The binder covers a patch of a bacterial OmpA-like domain where two loops meet the face of a helix. Aromatic and aliphatic side chains lie exposed there, with charged groups among them.

The target: MDLASLRIQFAFDDYSLSTKAKENLEKLATWMSKNPNEKIQIEGHTCDIGTSEYNLALGERRANSAKKYLEGLGISPARISTISYGEERPAVPNTDENNRSKNRRDEFVKIK

The starting design, a 91-residue helical minibinder: SEEEEEGLDEEEAKEDLAMRLSLLLYVARKGYKDPDIQKEIKKTFRRAARLMKRLGIDMEDLLEYMEERGLDKDAGFETALKAVKEFIESQ

Backbone model:
């Protein structure tokens, strides 16, 4: 499973899950149920609007929103860690709104 | 969404409001003109207003609190942010 294809996007200043985000998390939960020894880390990311401290907190809320949804689907909390990178790890340069929207995201990474 | 906002307990709602007000303070000082950013700022403002109404927090009281401390202008952002958080906590 390529977890990169399951990344989820967020609206500006938002950590709520869209319908598409929930669909991707359901696919992720299905994969985790079929692979019970796999653990993941959810990386929360933001665009560059806001201070570093603000965006660190927003990224954490985004990662936690996804974690809570997976837990509601039956995935053990022990299999899910979160980290926020805030604005520090953009996928693309924050040059315009099109690119900023691509940075407002969670990424999913397999761990140990 | 409005439904997720209603699911927050009082402490969570205060934290969420403080977060949204801090962003509104930041963008107000930066003076963004891009229509796409303005549209999103309006959404953030509407969410903050709903939370304030739910929590019984008056926007005029917040603005007066900040004005009394010289924070409705170009006072340092960190100082203004701290004052907003303190006001929300006191409510």
């Amino acid at each position: 499973m390529d977890l990169a294809s399951l990344r989820i996007q967020f609206a500006f200043d938002d950590y709520s899950l869209s319908t598409k985000a929930k669909e991707n998390l359901e696919k992720l939960a299905t994969w985790m149920s079929k692979n019970p020894n796999e653990k993941i880390q959810i990386e929360g990311h933001t665009c560059d609007i806001g201070t570093s401290e603000y965006n660190l907190a927003l990224g954490e809320r985004r990662a936690n929103s996804a974690k809570k949804y997976l837990e509601g689907l039956g995935i053990s909390p022990a299999r899910i860690s979160t980290i926020s990178y805030g604005e520090e790890r953009p996928a693309v340069p924050n040059t315009d709104e099109n690119n900023r929207s691509k940075n407002r995201r969670d990424e999913f990474v397999k761990i140990k | 969404s409005e439904e997720e906002e209603e699911g927050l307990d009082e402490e969570e709602a205060k934290e969420d409001l403080a977060m949204r007000l801090s962003l509104l303070l930041y963008v107000a000082r930066k003076g963004y003109k891009d229509p796409d950013i303005q549209k999103e700022i309006k959404k953030t403002f509407r969410r903050a207003a709903r939370l304030m109404k739910r929590l019984g927090i008056d926007m005029e009281d917040l603005l007066e609190y900040m004005e009394e401390r010289g924070l409705d202008k170009d006072a340092g952002f960190e100082t203004a942010l701290k004052a907003v958080k303190e006001f929300i906590e006191s409510q």

Every structure and binding effect described here is computed, not measured. Each candidate is compared with its parent, the best design up to that point.

The first candidate puts tryptophan in place of Glu40, and predicted affinity decreases. In the parent, this glutamate on the binder's third helix rests against target Phe12. An aromatic partner might seem natural there, but the calculation cannot place the new design with confidence. The large indole may simply not fit.

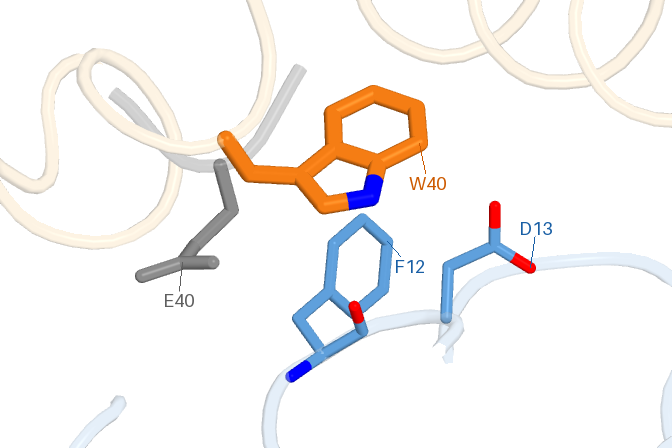
Tryptophan in place of Glu40 by target Phe12 and Asp13, with the old side chain gray, the new one orange and target residues blue. Each close-up shows one of several predicted models, with close polar atoms joined by dashes; a bond that most other predictions lack is treated as absent in the text.

With histidine in place of Met19, the modelled interaction gets weaker. The methionine, on the second helix, lies against target Tyr54, Leu58 and Arg61. No reliable pose emerges for the histidine, whose rigid, polar ring probably suits that greasy surface less well than a flexible chain.

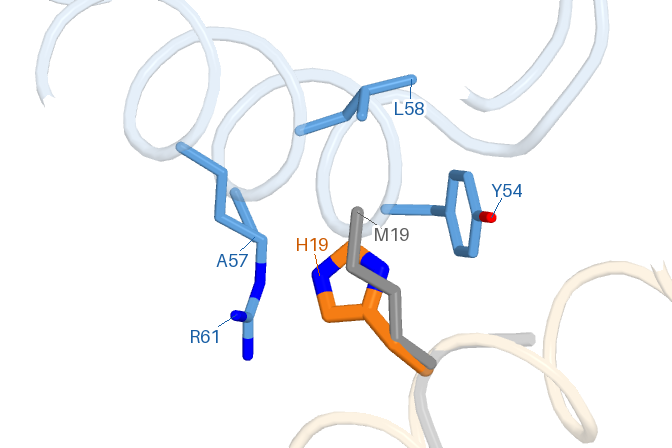
Histidine in place of Met19, with target Tyr54, Ala57, Leu58 and Arg61.

Tyrosine in place of Glu4, Leu23 and Glu40 together is strongly disfavored by the calculation. The glutamates originally touch target Ser16 and Phe12, respectively, while the leucine nestles among target Phe12, Asp13, Ile49 and Tyr54. Crowding is a plausible cause, but the complex is too uncertain to read, and no single swap can be blamed.

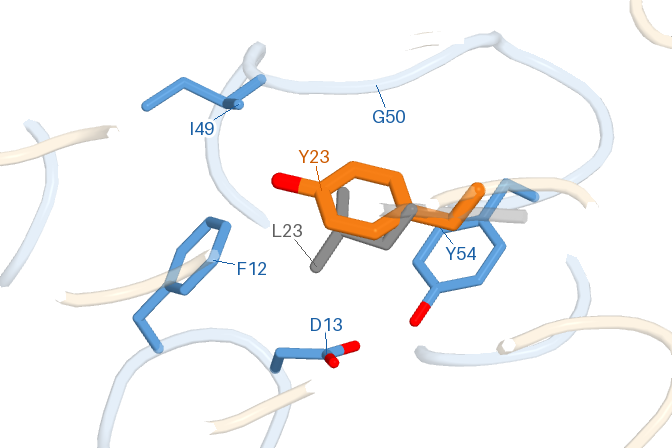
Tyrosine in place of Leu23, with target Phe12, Asp13, Ile49, Gly50 and Tyr54.

The next candidate has tyrosine in place of Arg20, lysine in place of Leu23 and histidine in place of Thr44. It is predicted to bind far more weakly. In the parent, Arg20 and Thr44 both hydrogen-bond to target Asp13, and the arginine adds a salt bridge. Disturbing both while putting a charge in the leucine's largely nonpolar seat could explain why no dependable pose is found.

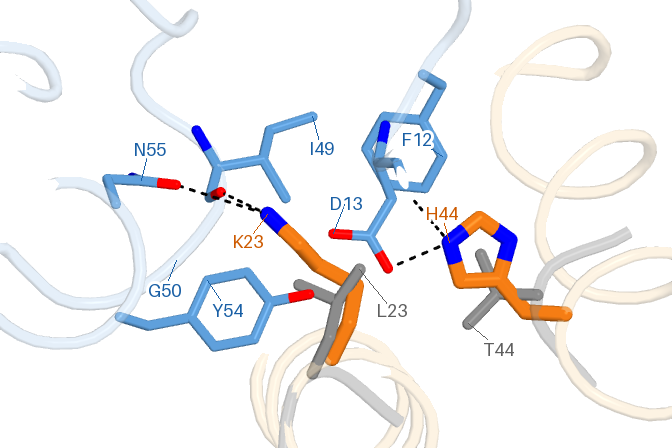
Lysine in place of Leu23 and histidine in place of Thr44, near target Phe12, Asp13, Ile49 and Tyr54.

Aspartate in place of Glu15, phenylalanine in place of Leu23 and arginine in place of Tyr26 come together, and predicted affinity falls. The binder's Glu15 only grazes target Arg61, but its Tyr26 lies along the target loop of Ile49, Gly50 and Thr51. The new arrangement is unresolved; reshaping two packing side chains may be the cost, though the effects cannot be separated.

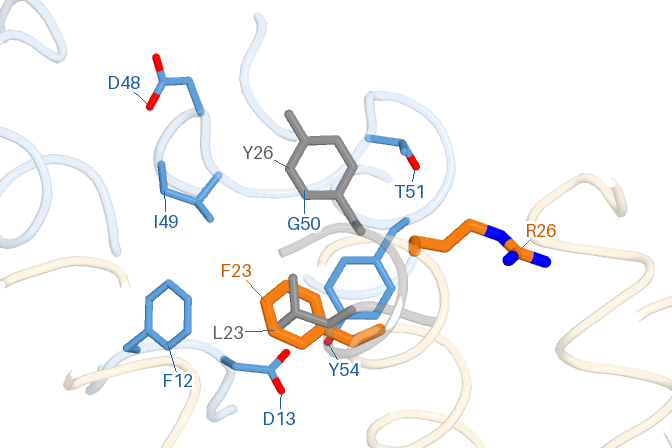
Phenylalanine in place of Leu23 and arginine in place of Tyr26, near target Phe12, Ile49, Gly50, Thr51 and Tyr54.

Glutamine in place of Arg20, on its own, is disfavored by the calculation. The arginine engages both the carboxylate and the backbone of target Asp13. Glutamine can donate hydrogen bonds but is shorter and neutral, so the lost salt bridge is a likely reason, although the model offers no trustworthy pose to check.

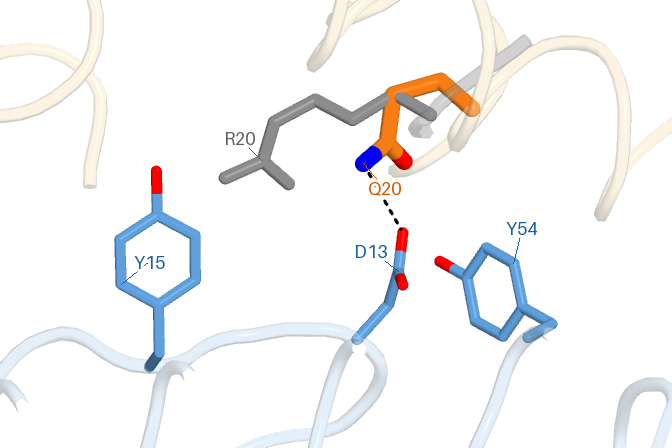
Glutamine in place of Arg20, with target Asp13, Tyr15 and Tyr54.

With valine in place of Ala48, predicted affinity increases. Neither side chain at this third-helix position keeps contact with the target. Elsewhere, binder Arg47 gains a salt bridge and a backbone hydrogen bond to target Asp13, and binder Met19 picks up target Ala57. Perhaps the bulkier valine adjusts how the helices sit. This candidate becomes the parent.

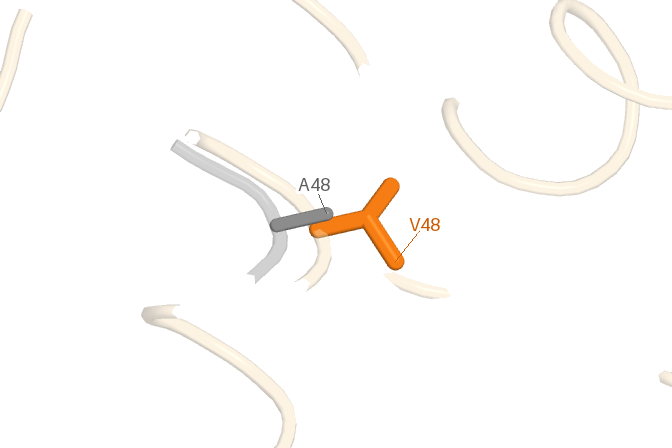
Valine in place of Ala48, with no target residue close enough to draw.

Lysine in place of Leu63 makes the modelled interaction stronger. This fourth-helix position has no lasting contact with the target before or after, so the contacts do not explain the gain. The lysine is carried forward alongside Val48.

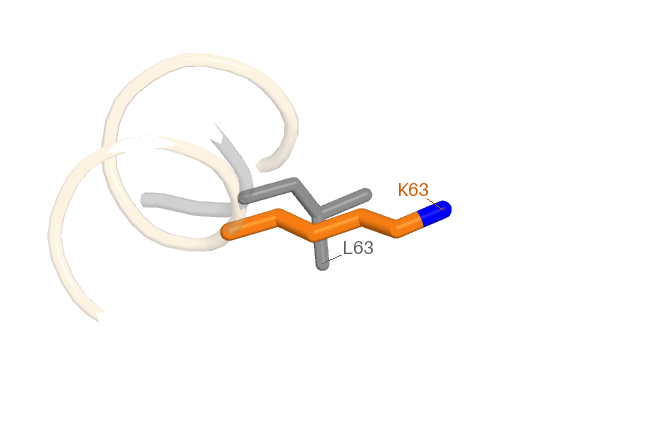
Lysine in place of Leu63, with no target residue in range.

Serine in place of Ala80 leaves predicted affinity about the same. The site is on the fifth helix, away from the target, and the added hydroxyl finds no partner across the interface. The parent stays.

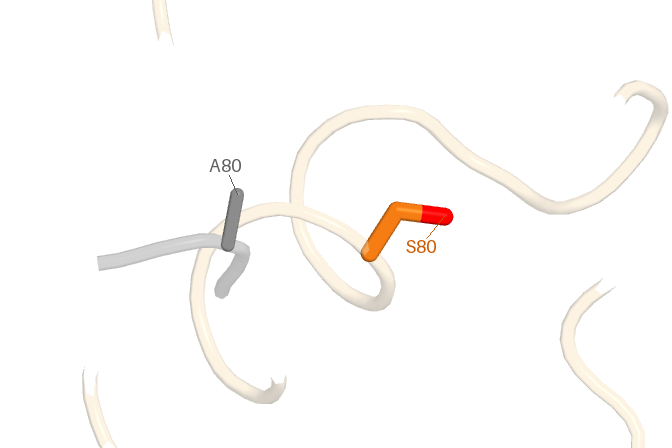
Serine in place of Ala80, with the old binder laid onto the new pose and no target residue nearby.

Lysine in place of Glu67 is neither favored nor disfavored by the calculation. Neither residue holds a target contact from this spot on the fourth helix, which may be why even a charge reversal passes unnoticed. It is not kept.

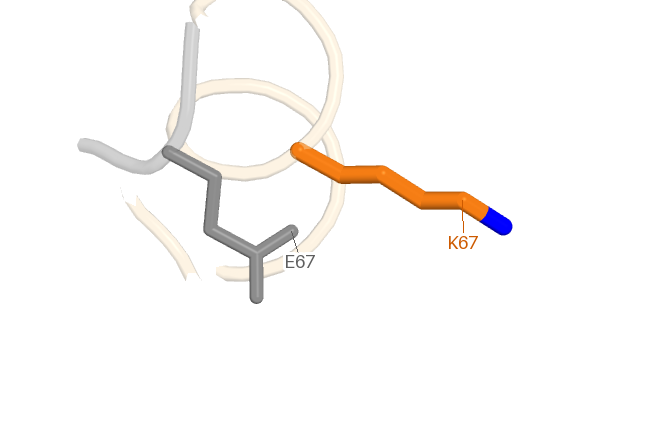
Lysine in place of Glu67, with no target residue within drawing distance.

With alanine in place of Asp16, the modelled interaction is essentially unchanged. The aspartate, on the second helix, hydrogen-bonds to target Tyr15 and forms a salt bridge with target Arg61; alanine merely brushes both. The binder's neighboring Glu15 now pairs with that arginine, which may offset the loss. The parent keeps its aspartate.

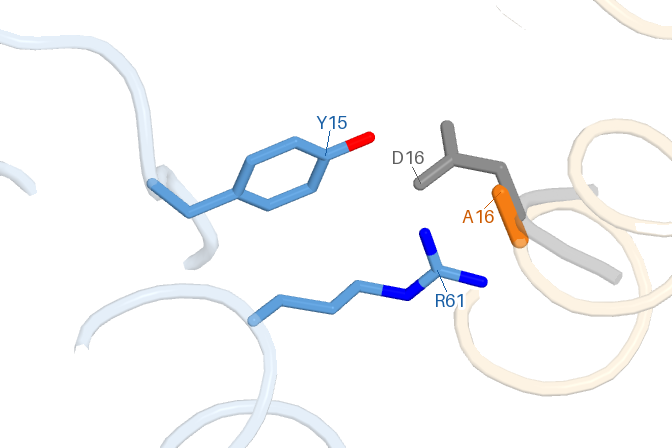
Alanine in place of Asp16, with target Tyr15 and Arg61.

Asparagine in place of Ser1 is predicted to bind about as tightly as the parent. At the binder's tip, a backbone hydrogen bond to target Asp14 gives way to a hydrogen bond and packing with target Ser16. It looks like an even trade, and the serine remains.

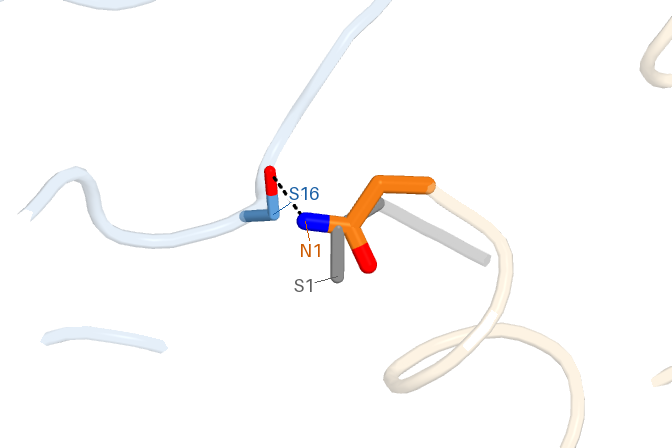
Asparagine in place of Ser1, with target Ser16.

Phenylalanine in place of Tyr32 makes little difference to predicted affinity. Without its hydroxyl, this loop residue loosens its contact with target Ile49. Meanwhile binder Asp34 forms a salt bridge with target Arg100, and binder Ile41 settles against target Phe12, possibly compensating. The swap is set aside.

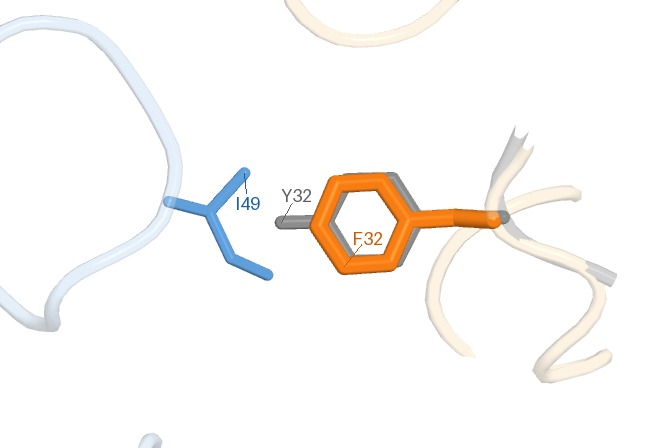
Phenylalanine in place of Tyr32, with target Ile49.

With glutamate in place of Leu23, predicted affinity drops sharply. No credible pose is found, but the leucine's surroundings suggest a reason: a carboxylate would be shielded from water by target Phe12, Ile49 and Tyr54, and repelled by target Asp13. Together with the earlier combinations, this hints that the site selects for both nonpolar character and shape.

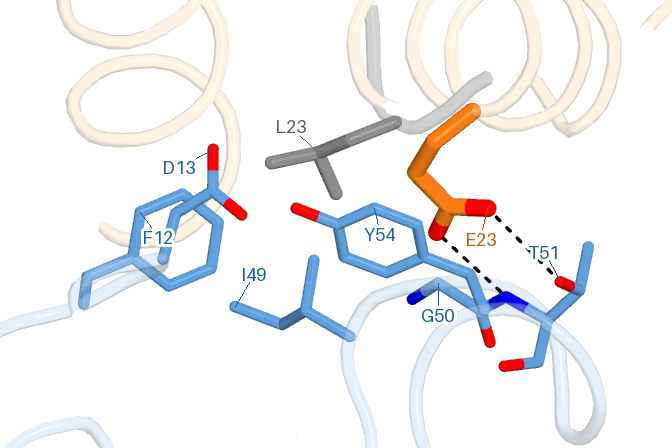
Glutamate in place of Leu23, surrounded by target Phe12, Asp13, Ile49, Gly50, Thr51 and Tyr54.

Another candidate combines arginine in place of Tyr26, tyrosine in place of Ile37 and serine in place of Ile41, and the modelled interaction gets much weaker. In the parent, Tyr26 and Ile37 both press on target Ile49, while Ile41 skims target Phe12. The swaps may break up this hydrophobic cover or unsettle the binder's fold; with the pose in doubt, neither can be confirmed.

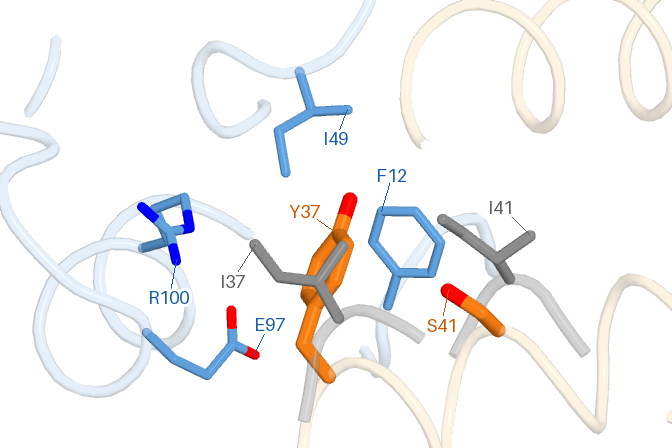
Tyrosine in place of Ile37 and serine in place of Ile41, with target Phe12, Ile49, Glu97 and Arg100.

Aspartate in place of Glu5, valine in place of Asp16 and phenylalanine in place of Tyr65 give a candidate predicted to bind more tightly. On the first helix, Asp5 makes a hydrogen bond to target Tyr15 that Glu5 did not, replacing the one lost with Asp16. Val16 leans on target Arg61, and binder Glu15 takes over the salt bridge. Position 65, on the fourth helix, stays clear of the target. Keeping both polar links while adding a nonpolar contact may explain the gain, but no swap earns sole credit. All three are kept.

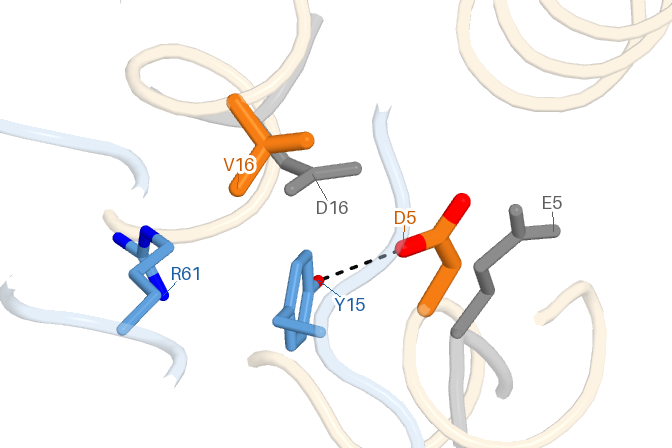
Valine in place of Asp16 and aspartate in place of Glu5, with target Tyr15 and Arg61.

That candidate is the best overall. Carrying Asp5, Val16, Val48, Lys63 and Phe65, it is predicted to bind far more tightly than the starting design, with a confidently modelled interface.

The final design: SEEEDEGLDEEEAKEVLAMRLSLLLYVARKGYKDPDIQKEIKKTFRRVARLMKRLGIDMEDLKEFMEERGLDKDAGFETALKAVKEFIESQ

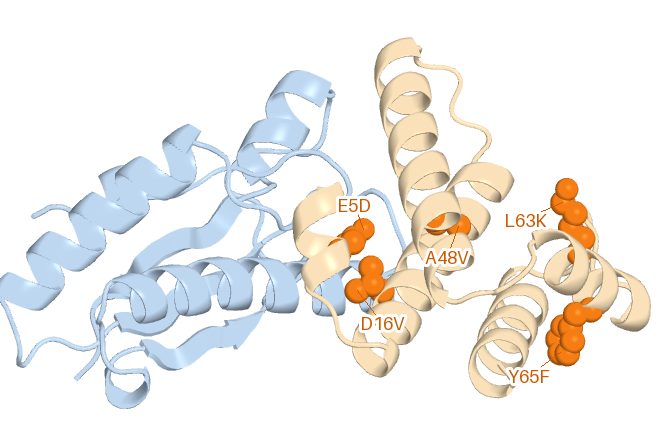
The final complex, with the target pale blue, the binder pale orange and side chains that differ from the start as orange spheres.

Against this target, the predictions favor a closely fitted nonpolar center: binder Leu23 among target Phe12, Ile49 and Tyr54, and flexible Met19 across target Tyr54, Ala57 and Leu58. Binder Tyr26, Tyr32 and Ile37 cover target Ile49 beside it. The target's acidic Asp13 and Asp14 call for positive charge and hydrogen-bond donors, supplied by binder Arg20, Arg47 and Thr44. Target Arg61 keeps an acidic partner, Glu15 in the final design, leaving binder position 16 free to be small and nonpolar.

The calculations argue against charge at binder position 23, and probably aromatic bulk there too, as well as histidine at 19, tryptophan at 40 and loss of the arginine at 20. They also reward looking beyond the interface, since Val48 and Lys63 each raise predicted affinity without steadily touching the target.